Biochemist: The target is the molybdopterin synthase sulfur carrier subunit: MVPRCQVEVLYFAKSAEIAGIRSETISVPQEIKALQLWNEIETRHPGLADVRNQVIFAVRQEYVELGDQLLLLQSGDEIAIIPPISGG

The starting nanobody, numbered sequentially, is: QVQLVESGGGLVQAGGSLRLSCGASGTDLSILLAGWYRQASGKQRELVASIILDVGPIYADSVKGRFTISRDNAKNTVYLQMNSLKPEDTAVYYCKAVIYSSGRFGEYWGQGTQVTVSS

Predicted complex (target, then binder):
């Protein structure tokens, strides 16, 4: 069984409106595919499905493409859901 | 096409200051994630500072209190103010940005600017 860790999810702009909060801590496997991590976040906030193709996903402030990329996480890591700013 | 152009590097004595600039060329673009990285000779590239939209920046422990990242959205430019420079800060500094333009996201790197701090 893969060990789990506690990561902080940060929601910006539209994604914060959809989630109803600016941040939360969630428990996730330390070893997880990027898309699977997104799916865990989307399960908590189903409305995020509406913006999946309009946001970027960042881990420790590094852009991550959603897909089969394997992430190695540690407790305290930050996950950011970043939509484009208005006007663009 | 979006391009990142770095400037402001050079030779400076320990205790001095430099301001790096990273300009994004193009129209109708939004910088979503920007950061400064550095690579000293023989070492791996490391994050120095980053900023997400308008939210408070994150810094490497080795530069906290000495370096400040900022951005000017009107000029599509990201800055790194480096104060109290040390010889250990000697490295090639790179700008990275994730930019939204014309309905697409792109990750871009500058070509790097050398910062050399002499004692």
């Amino acid at each position: 069984m893969v060990p789990r860790c506690q990561v902080e999810v940060l929601y910006f702009a539209k994604s914060a409106e959809i989630a109803g909060i600016r941040s939360e801590t969630i428990s996730v496997p330390q070893e997880i595919k990027a898309l699977q991590l997104w799916n865990e976040i989307e399960t908590r906030h189903p409305g995020l499905a509406d913006v999946r193709n309009q946001v970027i996903f960042a881990v420790r402030q590094e852009y991550v493409e959603l897909g089969d990329q394997l992430l190695l996480l540690q407790s305290g890591d930050e996950i950011a859901i970043i939509p484009p700013i208005s006007g663009g | 096409q979006v391009q990142l152009v770095e400037s402001g590097g050079g030779l400076v004595q320990a205790g001095g200051s430099l301001r790096l600039s990273c300009g994004a060329s193009g129209t109708d673009l939004s910088i979503l994630l920007a950061g400064w990285y550095r690579q000293a000779s023989g070492k791996q590239r490391e994050l120095v500072a980053s900023i997400i939209l308008d939210v408070g920046p994150i810094y490497a422990d080795s530069v906290k209190g000495r370096f400040t990242i900022s951005r000017d959205n009107a000029k599509n430019t990201v800055y790194l103010q480096m104060n109290s420079l040390k010889p250990e800060d000697t490295a090639v500094y790179y700008c990275k940005a994730v930019i939204y333009s014309s309905g697409r996201f792109g990750e871009y790197w500058g070509q790097g600017t050398q910062v050399t701090v002499s004692s």

Where do they meet?

Structural biologist: The nanobody covers a hydrophobic target patch, including F12, I56 and I82 on strands and P84 and I85 in a loop, and reaches the target's more polar Q61, E62 and Y63. All structures and binding effects here are computed, not measured.

Biochemist: What does the nanobody mutation S50→T do?

Structural biologist: S50, in CDR2, hydrogen-bonds to target Q61. Predicted binding is essentially unchanged, so the starting design remains the incumbent. Threonine keeps a hydroxyl, but the pose is too uncertain to show whether the bond survives.

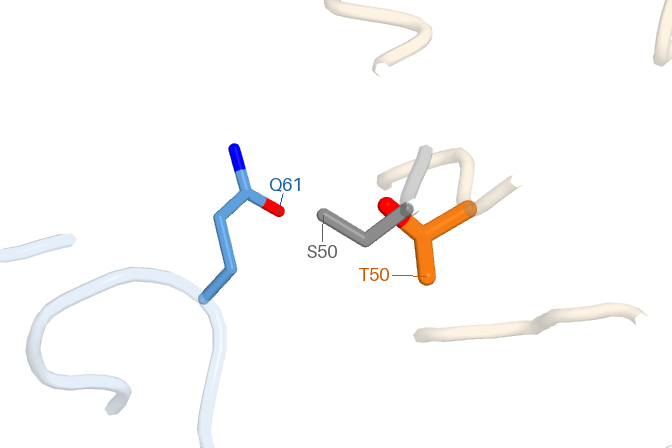
S50→T beside target Q61, with the old side chain gray, the new orange and the target blue. Throughout, dashed lines are the polar contacts of just the one model drawn; the text counts only contacts that most of the models share.

Biochemist: And F105→L, in CDR3?

Structural biologist: F105 lies against target Q54, V55, I56 and P84. Predicted affinity falls. No reliable pose emerges, leaving the cause unclear.

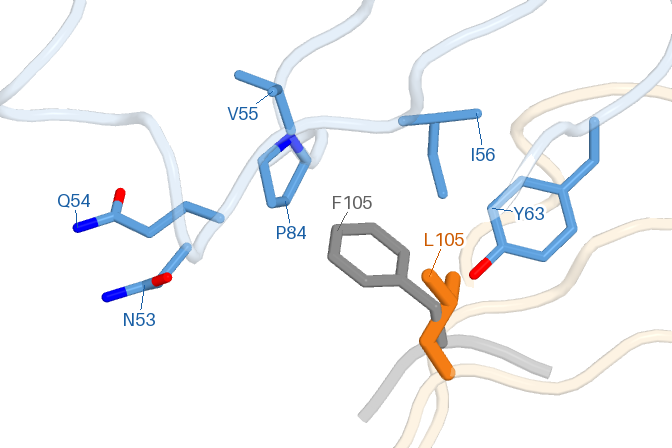
F105→L near target Q54, I56 and P84.

Biochemist: What about L33→F + I58→L + K96→E + F105→T?

Structural biologist: L33 and I58 touch target Q61, and K96 forms a salt bridge with target E62. This candidate is a poorer predicted binder. It cannot be placed reliably; repulsion between glutamates is one possible contributor.

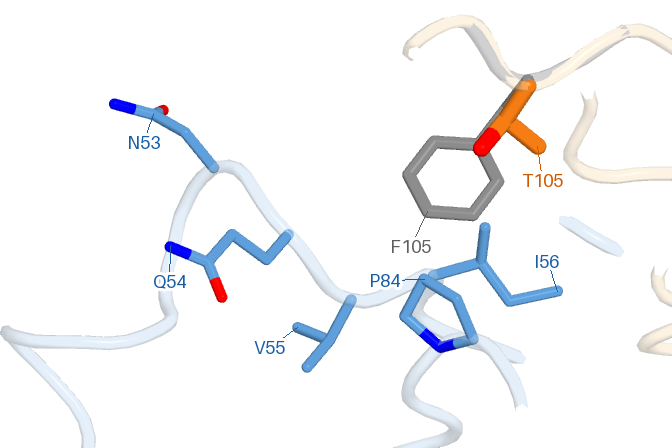
F105→T, overlaid on the earlier pose, near target I56 and P84.

Biochemist: S30→L + S50→T + L53→I + F105→R?

Structural biologist: S30 grazes target I85, while L53 sits against target F12, I82 and I85. Predicted binding is reduced. The geometry is uncertain, though arginine may suit F105's largely nonpolar surroundings poorly.

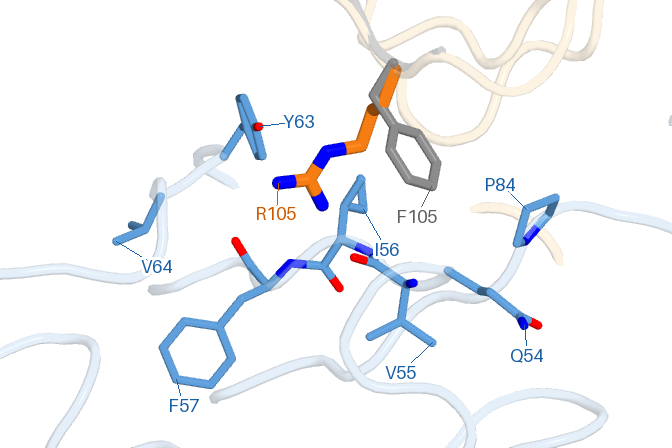
F105→R, overlaid on the earlier pose, near target I56 and Y63.

Biochemist: How does L32→F + L33→K + I52→T + I58→R fare?

Structural biologist: L32, in CDR1, meets target I56 and P84; I52 meets target F12, Q61 and I82. The candidate is inferior by the score. It has no dependable pose, but making three hydrophobic side chains polar or charged plausibly costs packing.

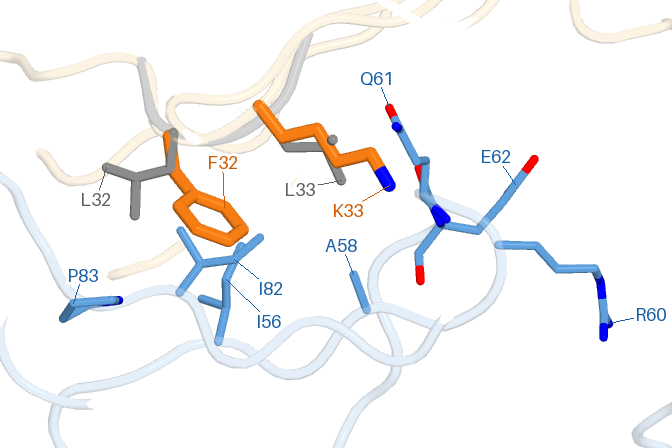
L32→F + L33→K, overlaid on the earlier pose, near target I56, Q61 and E62.

Biochemist: And S50→A + V55→L + K96→R + E107→H?

Structural biologist: The original residues contact target Q61, F12, E62 and Y63, respectively. The combination is expected to hurt. Alanine lacks serine's hydrogen-bonding hydroxyl, which might matter, but no trustworthy structure settles it.

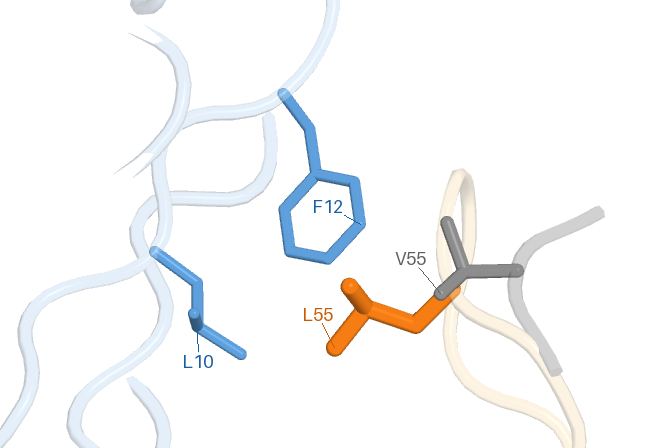
V55→L, overlaid on the earlier pose, near target L10 and F12.

Biochemist: What about K96→N alone?

Structural biologist: That removes the CDR3 lysine paired with target E62. Predicted affinity stays about level, and the starting design remains the incumbent. Asparagine finds no stable partner and the nanobody sits differently, so this says little about the salt bridge's value in the original pose.

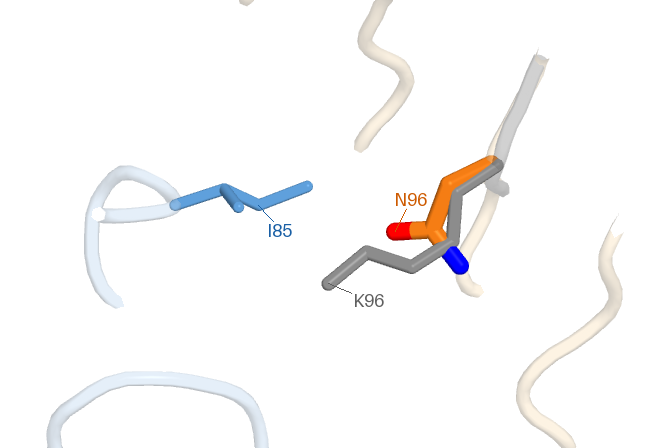
K96→N near target I85, with the old binder overlaid on the new pose.

Biochemist: And G56→Y?

Structural biologist: G56, in CDR2, has no consistent target contact. Predicted affinity rises sharply, and this candidate becomes the incumbent. The tyrosine rests against target L10, F12 and E78 and hydrogen-bonds to E78, while a backbone hydrogen bond links it to target Q61. Nanobody L32 also gains target I82 and P83. Tyrosine probably fits because its ring covers exposed hydrophobic strand surface while its hydroxyl reaches a carboxylate.

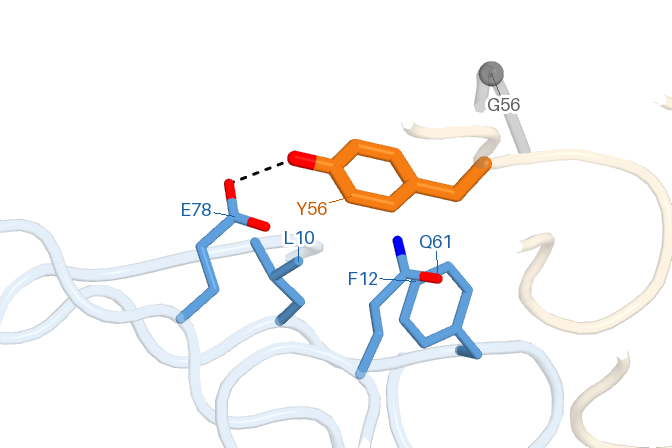
G56→Y with target L10, F12, Q61 and E78.

Biochemist: With that tyrosine in place, what does F105→V do?

Structural biologist: F105 now touches target Q54, V55 and I56. Predicted binding is about the same, so the mutation is not kept. Valine meets target I56 and Y63, while nanobody L32's added contacts and Y56's backbone bond disappear. A ring at 105 seems dispensable in this background.

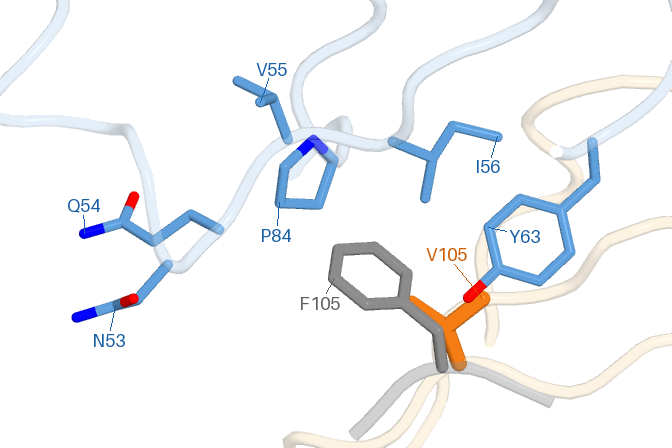
F105→V near target I56 and Y63.

Biochemist: L32→H + V98→I + Y100→F + F105→Y?

Structural biologist: All four original residues touch target I56, P84 or both. This is a far poorer predicted binder. H32 and I98 retain most contacts and Y105 hydrogen-bonds to target Q54's backbone, but F100 loses target P84, and nanobody L33 loses its contacts. Polar histidine against a hydrophobic patch may be costly, though no mutation is isolated.

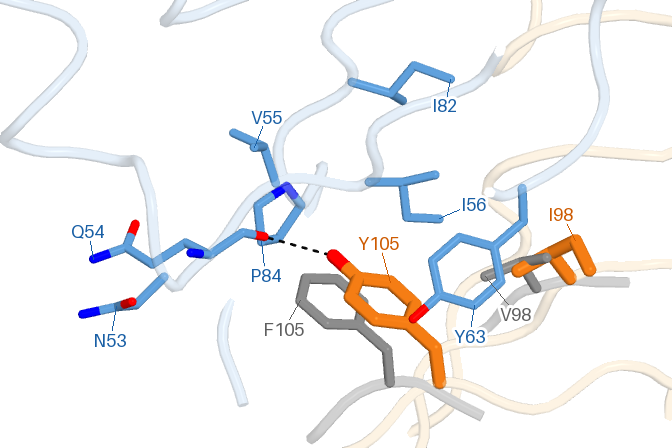
F105→Y + V98→I near target Q54, I56 and Y63.

Biochemist: How about S30→G + S50→R + L53→I + F105→L?

Structural biologist: S30 skims the target loop around I85, S50 bonds to target Q61, and L53 and F105 supply hydrophobic packing. Predicted affinity falls steeply. Without a credible pose, I can only suggest that arginine crowds serine's small space.

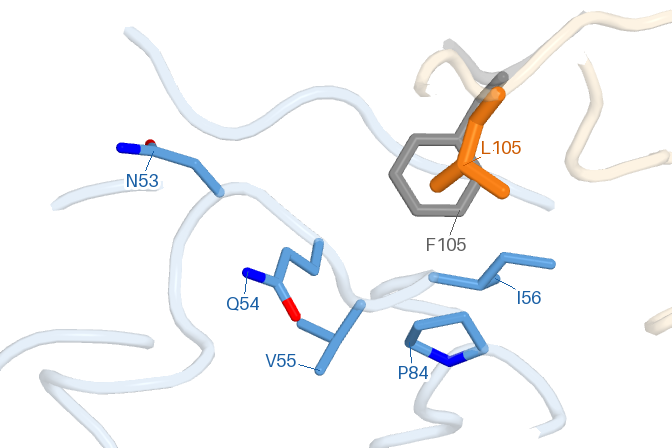
F105→L near target Q54, I56 and P84.

Biochemist: And L32→N + P57→I + I58→V + F105→L?

Structural biologist: L32 and F105 share target I56; I58 and, faintly, P57 touch target Q61. Predicted binding is greatly reduced. N32 hydrogen-bonds to target I85's backbone, but the pose shifts and nanobody framework residue Y37 loses its bond to target E62. The new bond may not repay burying an amide.

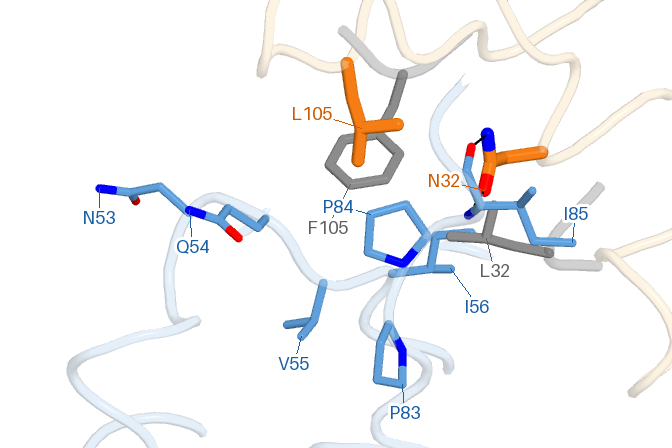
L32→N + F105→L near target I56, P84 and I85.

Biochemist: What about L32→V + L33→I + Y100→W + F105→V?

Structural biologist: L32 and F105 lie on target I56, L33 on target Q61 and E62, and Y100 on target P84. The candidate is superior by the score and becomes the incumbent. V32 stays on the hydrophobic patch, I33 switches to target I82, W100 spans target Q54, I56 and P84, and V105 meets target I56 and Y63. Nanobody V98 loses target I56. The broad tryptophan may cover surface that the smaller V105 vacates, but credit belongs to the set.

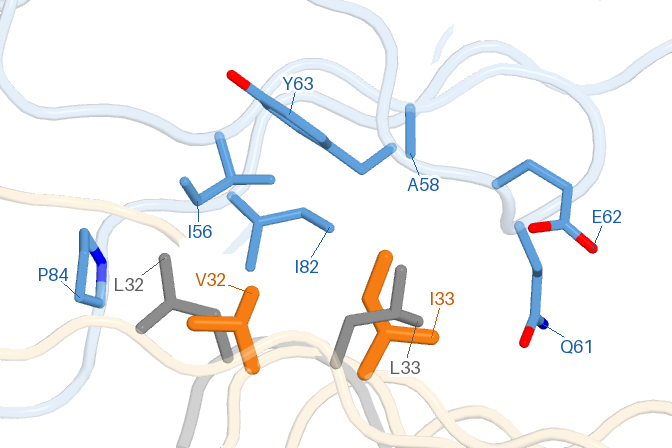
L32→V + L33→I near target I56, Q61, I82 and P84.

Biochemist: From there, L53→I + Y56→R + I58→D + K96→M?

Structural biologist: L53 and Y56 share target F12, I58 touches target Q61, and K96 pairs with target E62. The set is expected to hurt badly. The nanobody adopts another pose, with I53 on target Y63, M96 on target I85, and R56 and D58 disengaged. Charges probably substitute poorly for CDR2's packing residues.

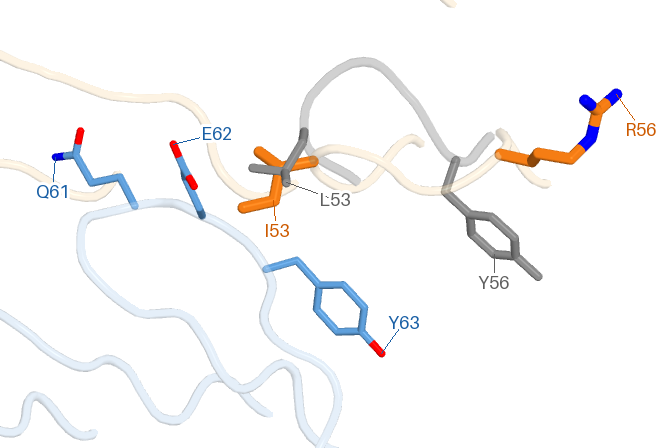
L53→I + Y56→R near target Q61, E62 and Y63, with the old binder overlaid on the new pose.

Biochemist: I58→L by itself?

Structural biologist: I58 leans on target Q61. Predicted binding is effectively unchanged, and the incumbent stays. Leucine makes the same contact, suggesting either shape serves.

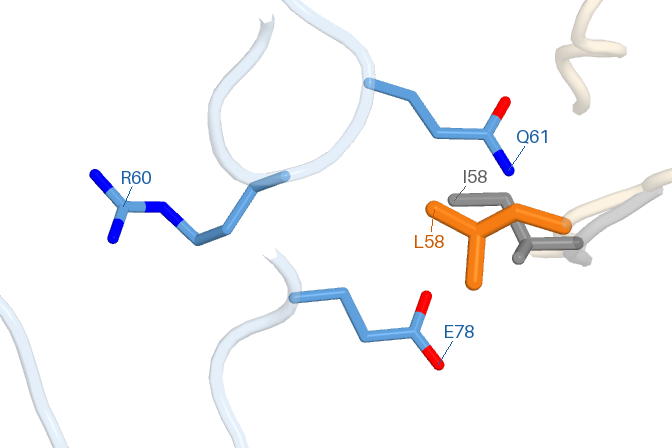
I58→L near target R60, Q61 and E78.

Biochemist: And L53→V?

Structural biologist: L53 bridges target F12, I82 and I85. The candidate is far inferior by the score. Valine retains only I85, and nanobody V32 loses target P84. The shorter side chain apparently cannot reach across to the strands.

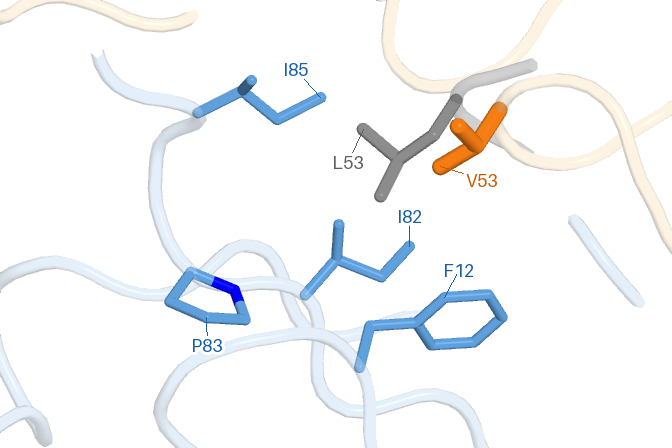
L53→V near target F12, I82 and I85.

Biochemist: What does Y56→Q do?

Structural biologist: Y56 covers target L10 and F12 and bonds to target E78. Predicted affinity falls a long way. Glutamine keeps L10 and the backbone bond to target Q61 but loses F12 and E78, suggesting that tyrosine's ring and hydroxyl supply much of its benefit.

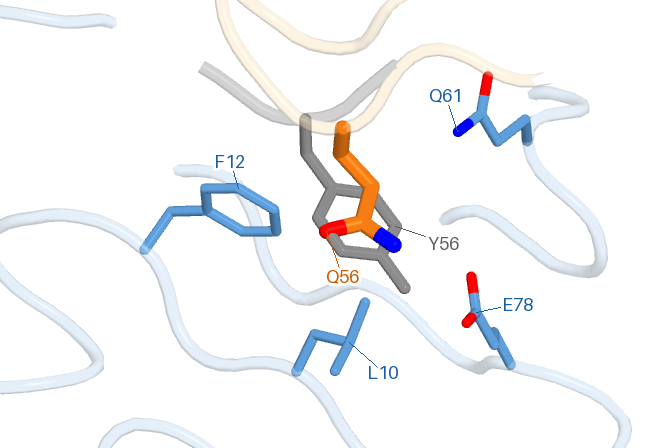
Y56→Q with target L10, F12, Q61 and E78.

Biochemist: Which design is best overall?

Structural biologist: The incumbent, carrying L32→V + L33→I + G56→Y + Y100→W + F105→V, is a far better predicted binder than the start, with moderate confidence in its interface. Its sequence is: QVQLVESGGGLVQAGGSLRLSCGASGTDLSIVIAGWYRQASGKQRELVASIILDVYPIYADSVKGRFTISRDNAKNTVYLQMNSLKPEDTAVYYCKAVIWSSGRVGEYWGQGTQVTVSS

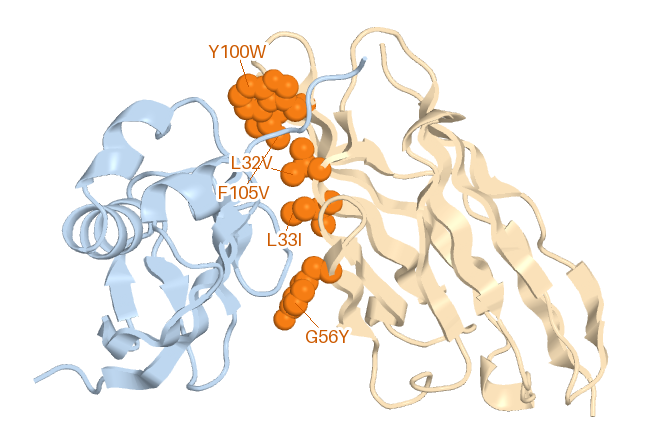
The final complex, target pale blue and binder pale orange, with side chains that differ from the start as orange spheres.

Biochemist: So what does this target want from a binder?

Structural biologist: The predictions most clearly favor two CDR2 residues: tyrosine at 56, for target L10, F12 and E78, and leucine at 53, long enough to span target F12, I82 and I85. As a group, they favor aliphatic side chains at nanobody 32, 33 and 105 with tryptophan at 100, over target I56, I82 and P84. Nanobody 58 accepts isoleucine or leucine. Nanobody Y37, S50 and K96 provide polar partners for target Q61 and E62, though their necessity is unproven.

The predictions argue against shortening L53 or trading Y56's ring for an amide. More tentatively, since those mutations come in combinations, they disfavor polar or charged side chains facing the target's hydrophobic patch.